The target was carbonic anhydrase.

Target sequence: MNLRPFEQIFPTVGERVFVDPAATVIGDVVLGDDVSVWPGTVIRGDVNFIRIGARTNIQDGTIIHVTHDGPYGKPGGFATIIGEDVTIGHGAIVHACVIEDACLIGMGSTVLDGAVVKKNGFVGAGAVIPPGKTVGSGELWLGNPARCVRRLSDKEIEQLYYSAQHYLRLKDRYLASA

Starting binder sequence: SRFGEILSDEQLEAVIRVAAGGFEIAIEYASEMVREISERRGPLTLRQLIDVFKNDSKVRMYVSNRDVAELEEWARQ

Co-folded model of the target and the binder:
Amino acid sequence: MNLRPFEQIFPTVGERVFVDPAATVIGDVVLGDDVSVWPGTVIRGDVNFIRIGARTNIQDGTIIHVTHDGPYGKPGGFATIIGEDVTIGHGAIVHACVIEDACLIGMGSTVLDGAVVKKNGFVGAGAVIPPGKTVGSGELWLGNPARCVRRLSDKEIEQLYYSAQHYLRLKDRYLASA
Amino acid sequence: SRFGEILSDEQLEAVIRVAAGGFEIAIEYASEMVREISERRGPLTLRQLIDVFKNDSKVRMYVSNRDVAELEEWARQ
């Protein structure tokens, strides 16, 4: 695992965590149990903290970063907090925001400072969630700037959990091959 | 040592704000969770609250390890 400190603060990882050799994790980052981090992903918790809940998968080439506590921003800046059973698709940018449990962040999408994606929120592929916006629970948002286009069906919500479970099983196969 | 002090609601909120590094969204989530714990277990001492920050699977998601460590050192005085 490529876990690197920033100012002597090391990332913390739970049990059965998979971090690909080509992924980079820096600083004040906590990865919950059964988290998977795929090739080319960068998770950099240097100027604020990053928390990633259990069974969440962070797919290839994703960038996760934070915003510092500075004189021109909100006090405390913006950490990045990602819940349990979340899928972050390939090449996403997840910056200084909160993503609640069992969300799907589509490949190539961008979620910006102060945004909140509520439980079962679905950010479509390539969508841009503007700063401070809230994706409501069970909502599908598309476009740049993204807008809510509808609510998810019960079947679509089940598929969010299936996505996380699929990656959970897949990363276990990677861990067994090591 | 301050560890034995039972926290008033105002003190509880102030300590949570420090532990979350001032991040308002994290303060909101952590405060709600800690309030729920306090309702079940009664008023918390500072020791109990710091232990929640370090060990509770949900609350620890919303706190900074550096700030909690500094808070714990301050409490030891």

All structures and changes in binding described here were computed, not measured.

In the presence of binder mutations K58M, V63A and R66N, predicted binding appeared greatly diminished. K58 had formed a salt bridge with target E84, the V63 backbone had hydrogen-bonded to target R51, and R66 had rested against target I9. Methionine cannot keep a salt bridge, but the candidate could not be placed reliably, so the cause remained uncertain.

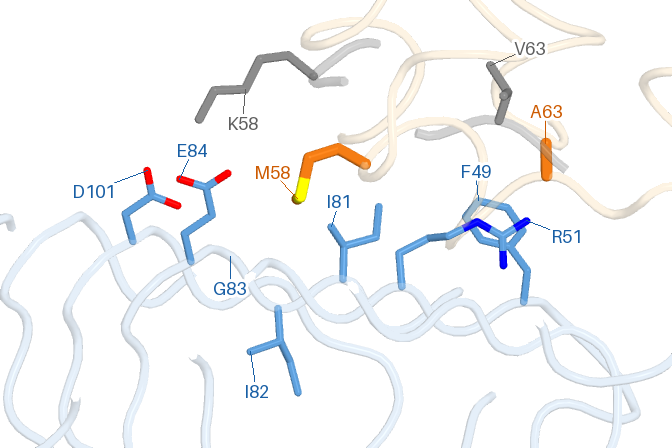
K58M and V63A laid onto the earlier design's pose near target R51 and E84, with old side chains gray, new ones orange and target residues blue. Each close-up shows one of several predicted models, with close polar atoms joined by dashes; only those that persist from model to model count as bonds in the text.

Given F23R, R60S and M61F, the next candidate was expected to fall short of the starting design. Binder F23 had lain against target F78, A79, I81 and V98, M61 against target R51, I52 and G53, and R60 had only grazed target R51. No dependable pose emerged, though a charge may have suited the largely nonpolar surroundings of F23 poorly.

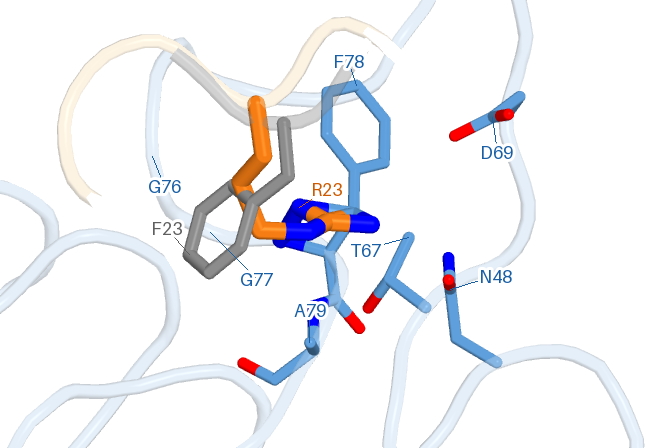
F23R near target G77, F78 and A79.

F23L, Y29E and M61A appeared to impair predicted binding severely. Binder Y29 had hydrogen-bonded to target E100, which a glutamate might repel, and the other mutations shrank two side chains that touched the target. The binder's placement was unresolved.

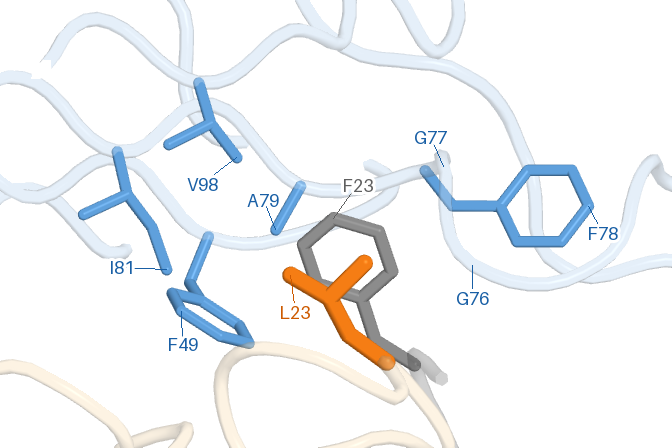
F23L near target F78, A79, I81 and V98.

The G21A, Y29E and M61I form performed worse in the predictions than the starting design. Binder G21 had just brushed target G76. The pose was again uncertain, but the possible repulsion from target E100 recurred, and branched isoleucine may have fitted less well than flexible methionine.

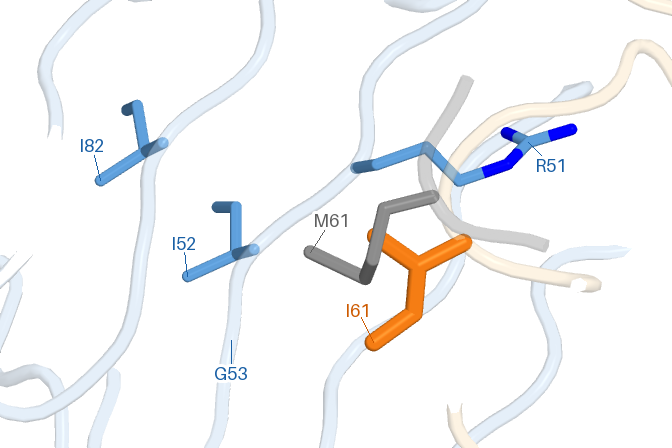
M61I near target R51, I52 and G53.

For F23Q, I27V and R60L, the predicted direction of binding was upward, and this became the best design so far. Binder Q23 gave up some nonpolar contact but hydrogen-bonded to the backbone of target F78 and A79, which phenylalanine's ring cannot do. L60 settled against target V30 and made a backbone hydrogen bond to target R51, while binder M61 also reached V30. Removing a positive charge beside R51 may have helped. Position 27 made no lasting contact before or after, and no mutation could be credited alone.

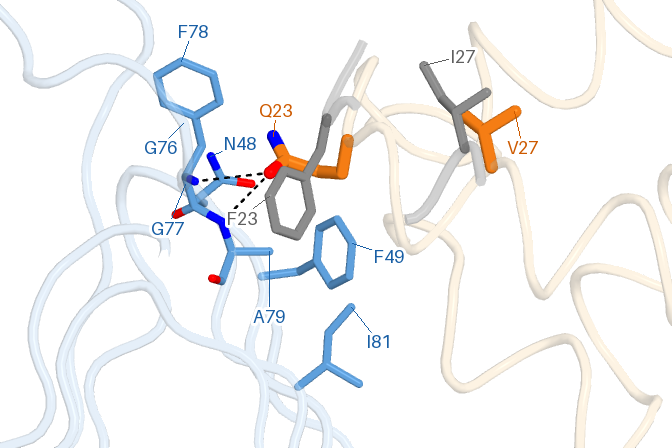
F23Q and I27V, with target F78, A79 and I81.

The model estimated that Q23W, K58R and S64V sharply diminished binding. Binder K58 no longer held the target steadily, but S64 had hydrogen-bonded to target D28 and touched target F49. No trustworthy pose was found. Valine lacks serine's hydroxyl, and bulky tryptophan was unlikely to reproduce the bonds of Q23.

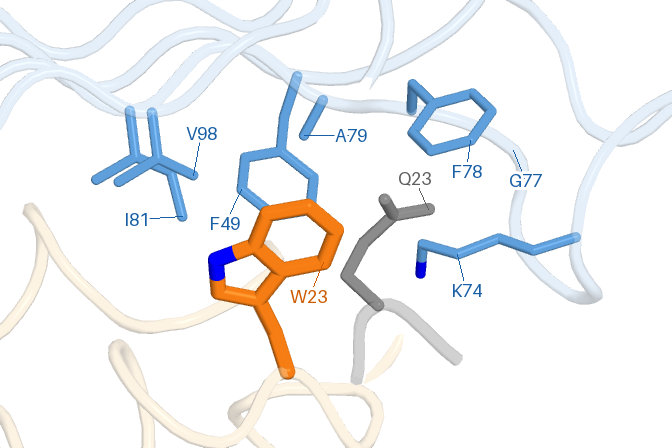
Q23W near target F78, A79 and V98.

With A20F, Q23F and N65K, predicted binding appeared much weaker. Binder A20 had skimmed target F49, while N65 had held target D28 through both backbone and side-chain hydrogen bonds. The complex was poorly defined, but restoring phenylalanine at 23 removed an amide, as did placing lysine at 65.

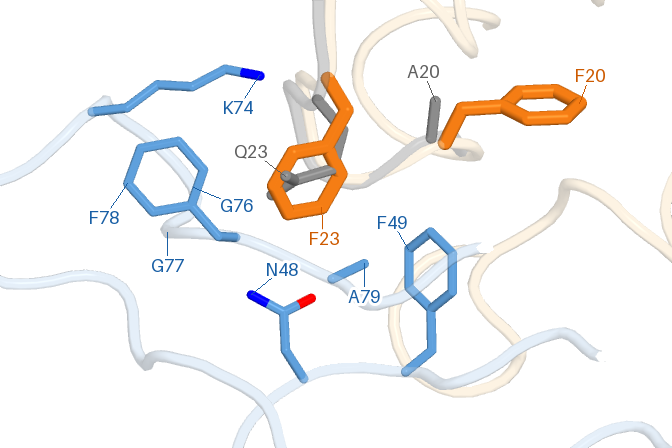
Q23F and A20F near target F49, F78 and A79.

Given Q23V, L60F and N65D, the candidate was expected to fall far short of the best design so far. Its position could not be established. Valine could not supply the side-chain bonds of binder Q23, a ring might have crowded target V30, and aspartate risked repelling target D28.

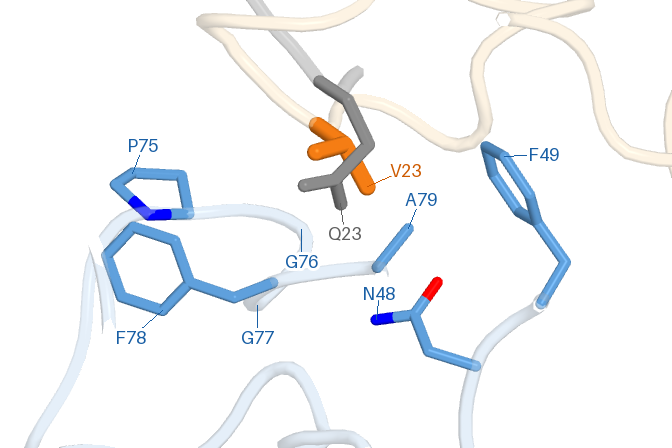
Q23V near target G77, F78 and A79.

S38Q, L60R and N65P appeared to impair predicted binding, and gave no reliable pose. Binder S38 had made no persistent contact. Arginine at 60 returned a positive charge to the vicinity of target R51, and proline at 65 lacked both the backbone NH and the side-chain amide that could bond to target D28.

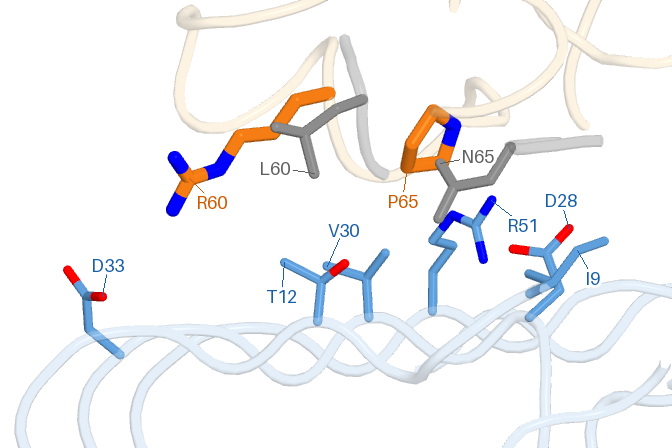
N65P and L60R near target D28, V30 and R51.

The Q23N, M61I and V63A form performed far worse in the predictions than the best design so far. Although these were modest chemical changes, no clear pose remained. Asparagine kept the amide at 23 but may have been too short to reach the target backbone, and isoleucine changed the shape presented to target V30 and R51.

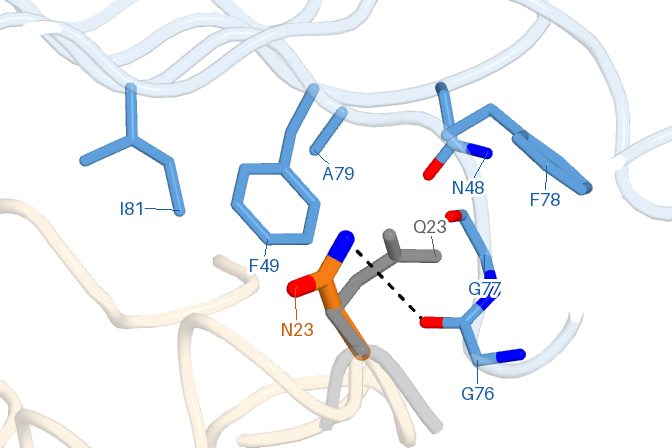
Q23N near target F78 and A79.

With E5K, Y29K and S31A, predicted binding moved upward, and this candidate became the best design so far. None of the new residues touched the target steadily, and the hydrogen bond from binder Y29 to target E100 disappeared. Elsewhere, binder R66 gained a hydrogen bond to the backbone of target F6 and contact with target I9. Lysine near E100 may have been electrostatically favorable, but the contacts at the mutated sites did not explain the gain.

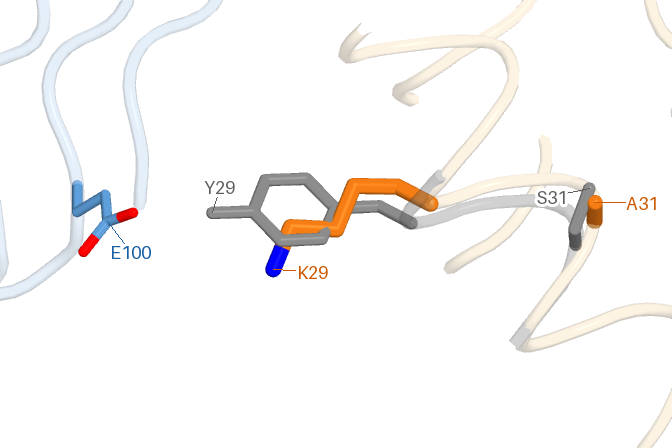
Y29K and S31A, with target E100.

The model estimated that M61Y, V63Y and N65Y greatly diminished binding. Binder M61 had nestled against target V30, R51 and I52, V63 had bonded through its backbone to R51, and N65 had engaged target D28. Three large rings may have overcrowded this stretch, although no credible pose was available to show it.

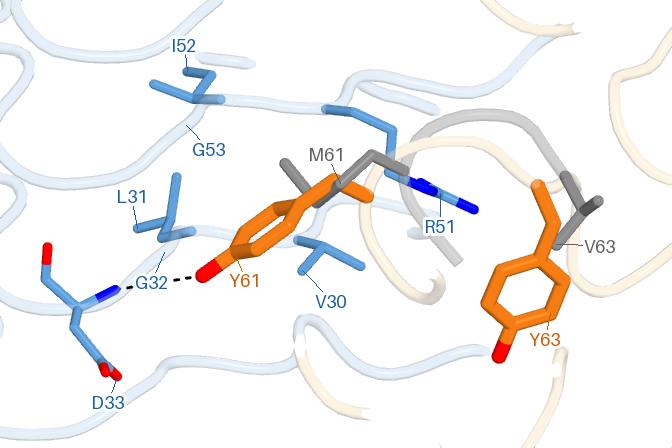
M61Y and V63Y near target V30, R51 and I52.

In the presence of Q23R, L60I and M61V, predicted binding appeared far weaker. Binder Q23 had by then been bonding to the backbone of target G76 and A79. Arginine changed its length and charge, while the other mutations put branching next to the backbone beside target V30 and R51. Poor fit was plausible, but the placement was uncertain.

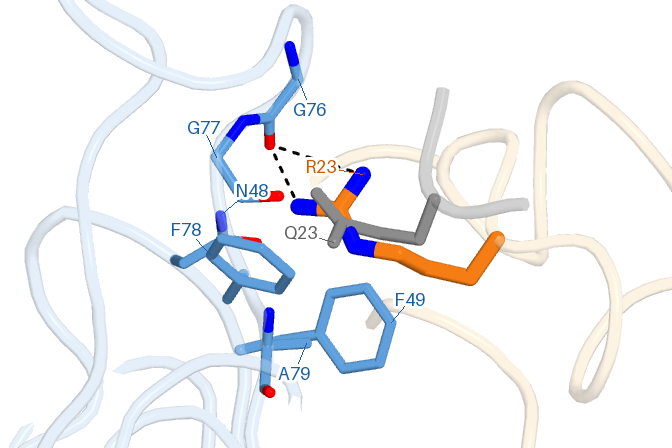
Q23R near target G76, F78 and A79.

Given A26V, L60F and V63A, the candidate was expected to bind much less well than the best design so far. Binder A26 had lightly touched target F49 and I81, so valine, like phenylalanine beside target V30, may have lacked room. Alanine could in principle keep the backbone bond from position 63 to target R51, and without a firm pose its role was unclear.

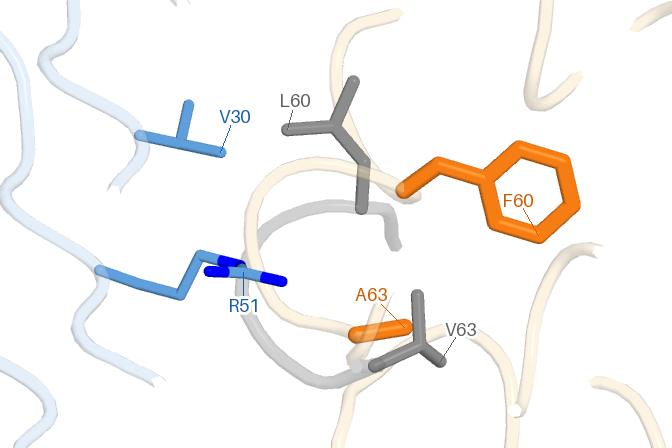
L60F and V63A near target V30 and R51.

G21S, Y62F and D67R appeared to improve predicted binding greatly, and all were carried forward. Binder S21 lay against target F49 and A79, where glycine had only brushed target G76. F62 kept tyrosine's contact with target I81, suggesting that the hydroxyl was dispensable. Unlike D67, R67 reached target G76, leaning on it and hydrogen-bonding to its backbone.

Binder G22 also gained backbone-to-backbone bonds with target G76 and G77, and I25 reached target V116, although Q23 lost its close fit against target A79. Together, the mutations seemed to seat the binder loop more firmly against this target loop.

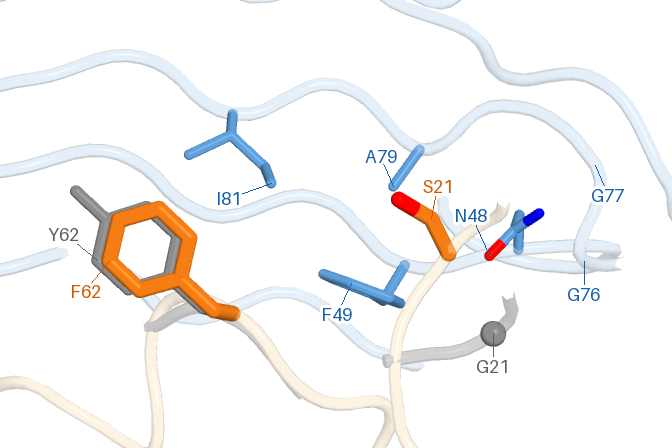
G21S and Y62F near target F49, A79 and I81, with the old binder laid onto the new pose.

The Q11E, I25N and R67A form performed far worse in the predictions than the best design so far. Position 11 stayed out of steady contact. Binder I25 had covered target V98 and V116, whereas polar N25 scarcely reached V98. A67 lost hold of target G76, binder G22 lost its bond to G76, and S21 left target F49 and A79. Both nonpolar contact and loop support had apparently suffered.

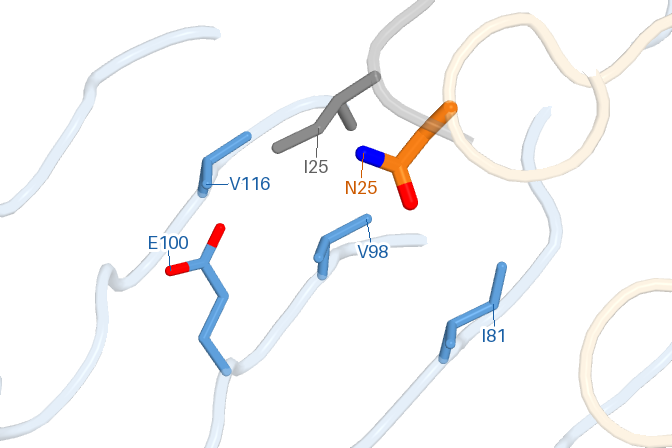
I25N near target V98 and V116.

For A19I, N65R and R67Y, the predicted direction of binding was downward. Position 19 only grazed target F49 either way. Binder R65 kept a backbone bond to target D28, touched target I9, and bonded to target T12 and the F10 backbone, but lost the side-chain bond to D28 and brought its charge near target R51. Y67 did not hold target G76. Binder S21 gained a bond to target N48, yet S21 and G22 lost the same contacts as in the R67A candidate, suggesting that R67 had steadied their loop.

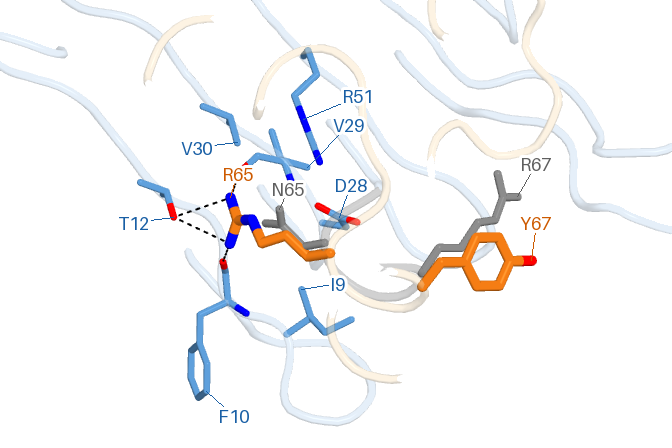
N65R and R67Y, with target I9, F10, T12, D28 and R51.

The best design overall carried E5K, G21S, F23Q, I27V, Y29K, S31A, R60L, Y62F and D67R, and was predicted to bind far better than the starting design, with a confidently modelled interface.

Final binder sequence: SRFGKILSDEQLEAVIRVAASGQEIAVEKAAEMVREISERRGPLTLRQLIDVFKNDSKVLMFVSNRRVAELEEWARQ

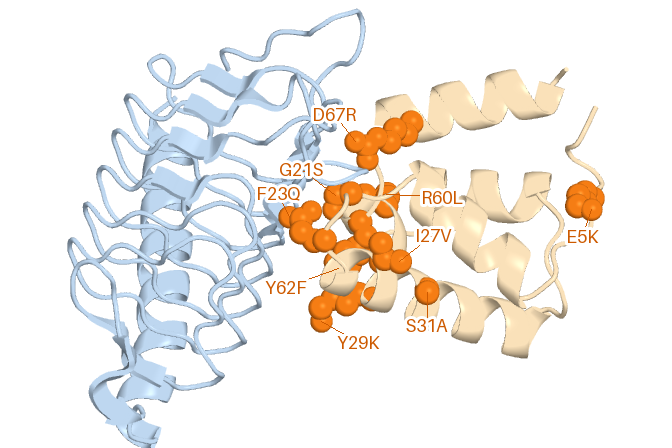
The final complex, with the target pale blue, the binder pale orange and side chains that differ from the start as orange spheres.

The predictions favored a binder that hydrogen-bonded to the target's G76–A79 loop backbone through G22, Q23 and R67, with small S21 against target F49 and A79. They favored nonpolar side chains on the target's strands and nearby valines: I25 on V98 and V116, L60 on V30, M61 on R51 and I52, and F62 on I81. Binder L60 and V63 held target R51 through their backbones, while polar S64, N65 and R66 gathered around target D28. In the final model, binder K29 and R66 also formed salt bridges with target E100 and E7, respectively.

The predictions disfavored replacing binder Q23, L60, M61, V63, N65 or R67 with any of the alternatives tried, making position 25 polar, or placing an acid near target D28 or E100. Because mutations always came in groups, and many candidates had no reliable pose, these preferences were inferences rather than isolated effects.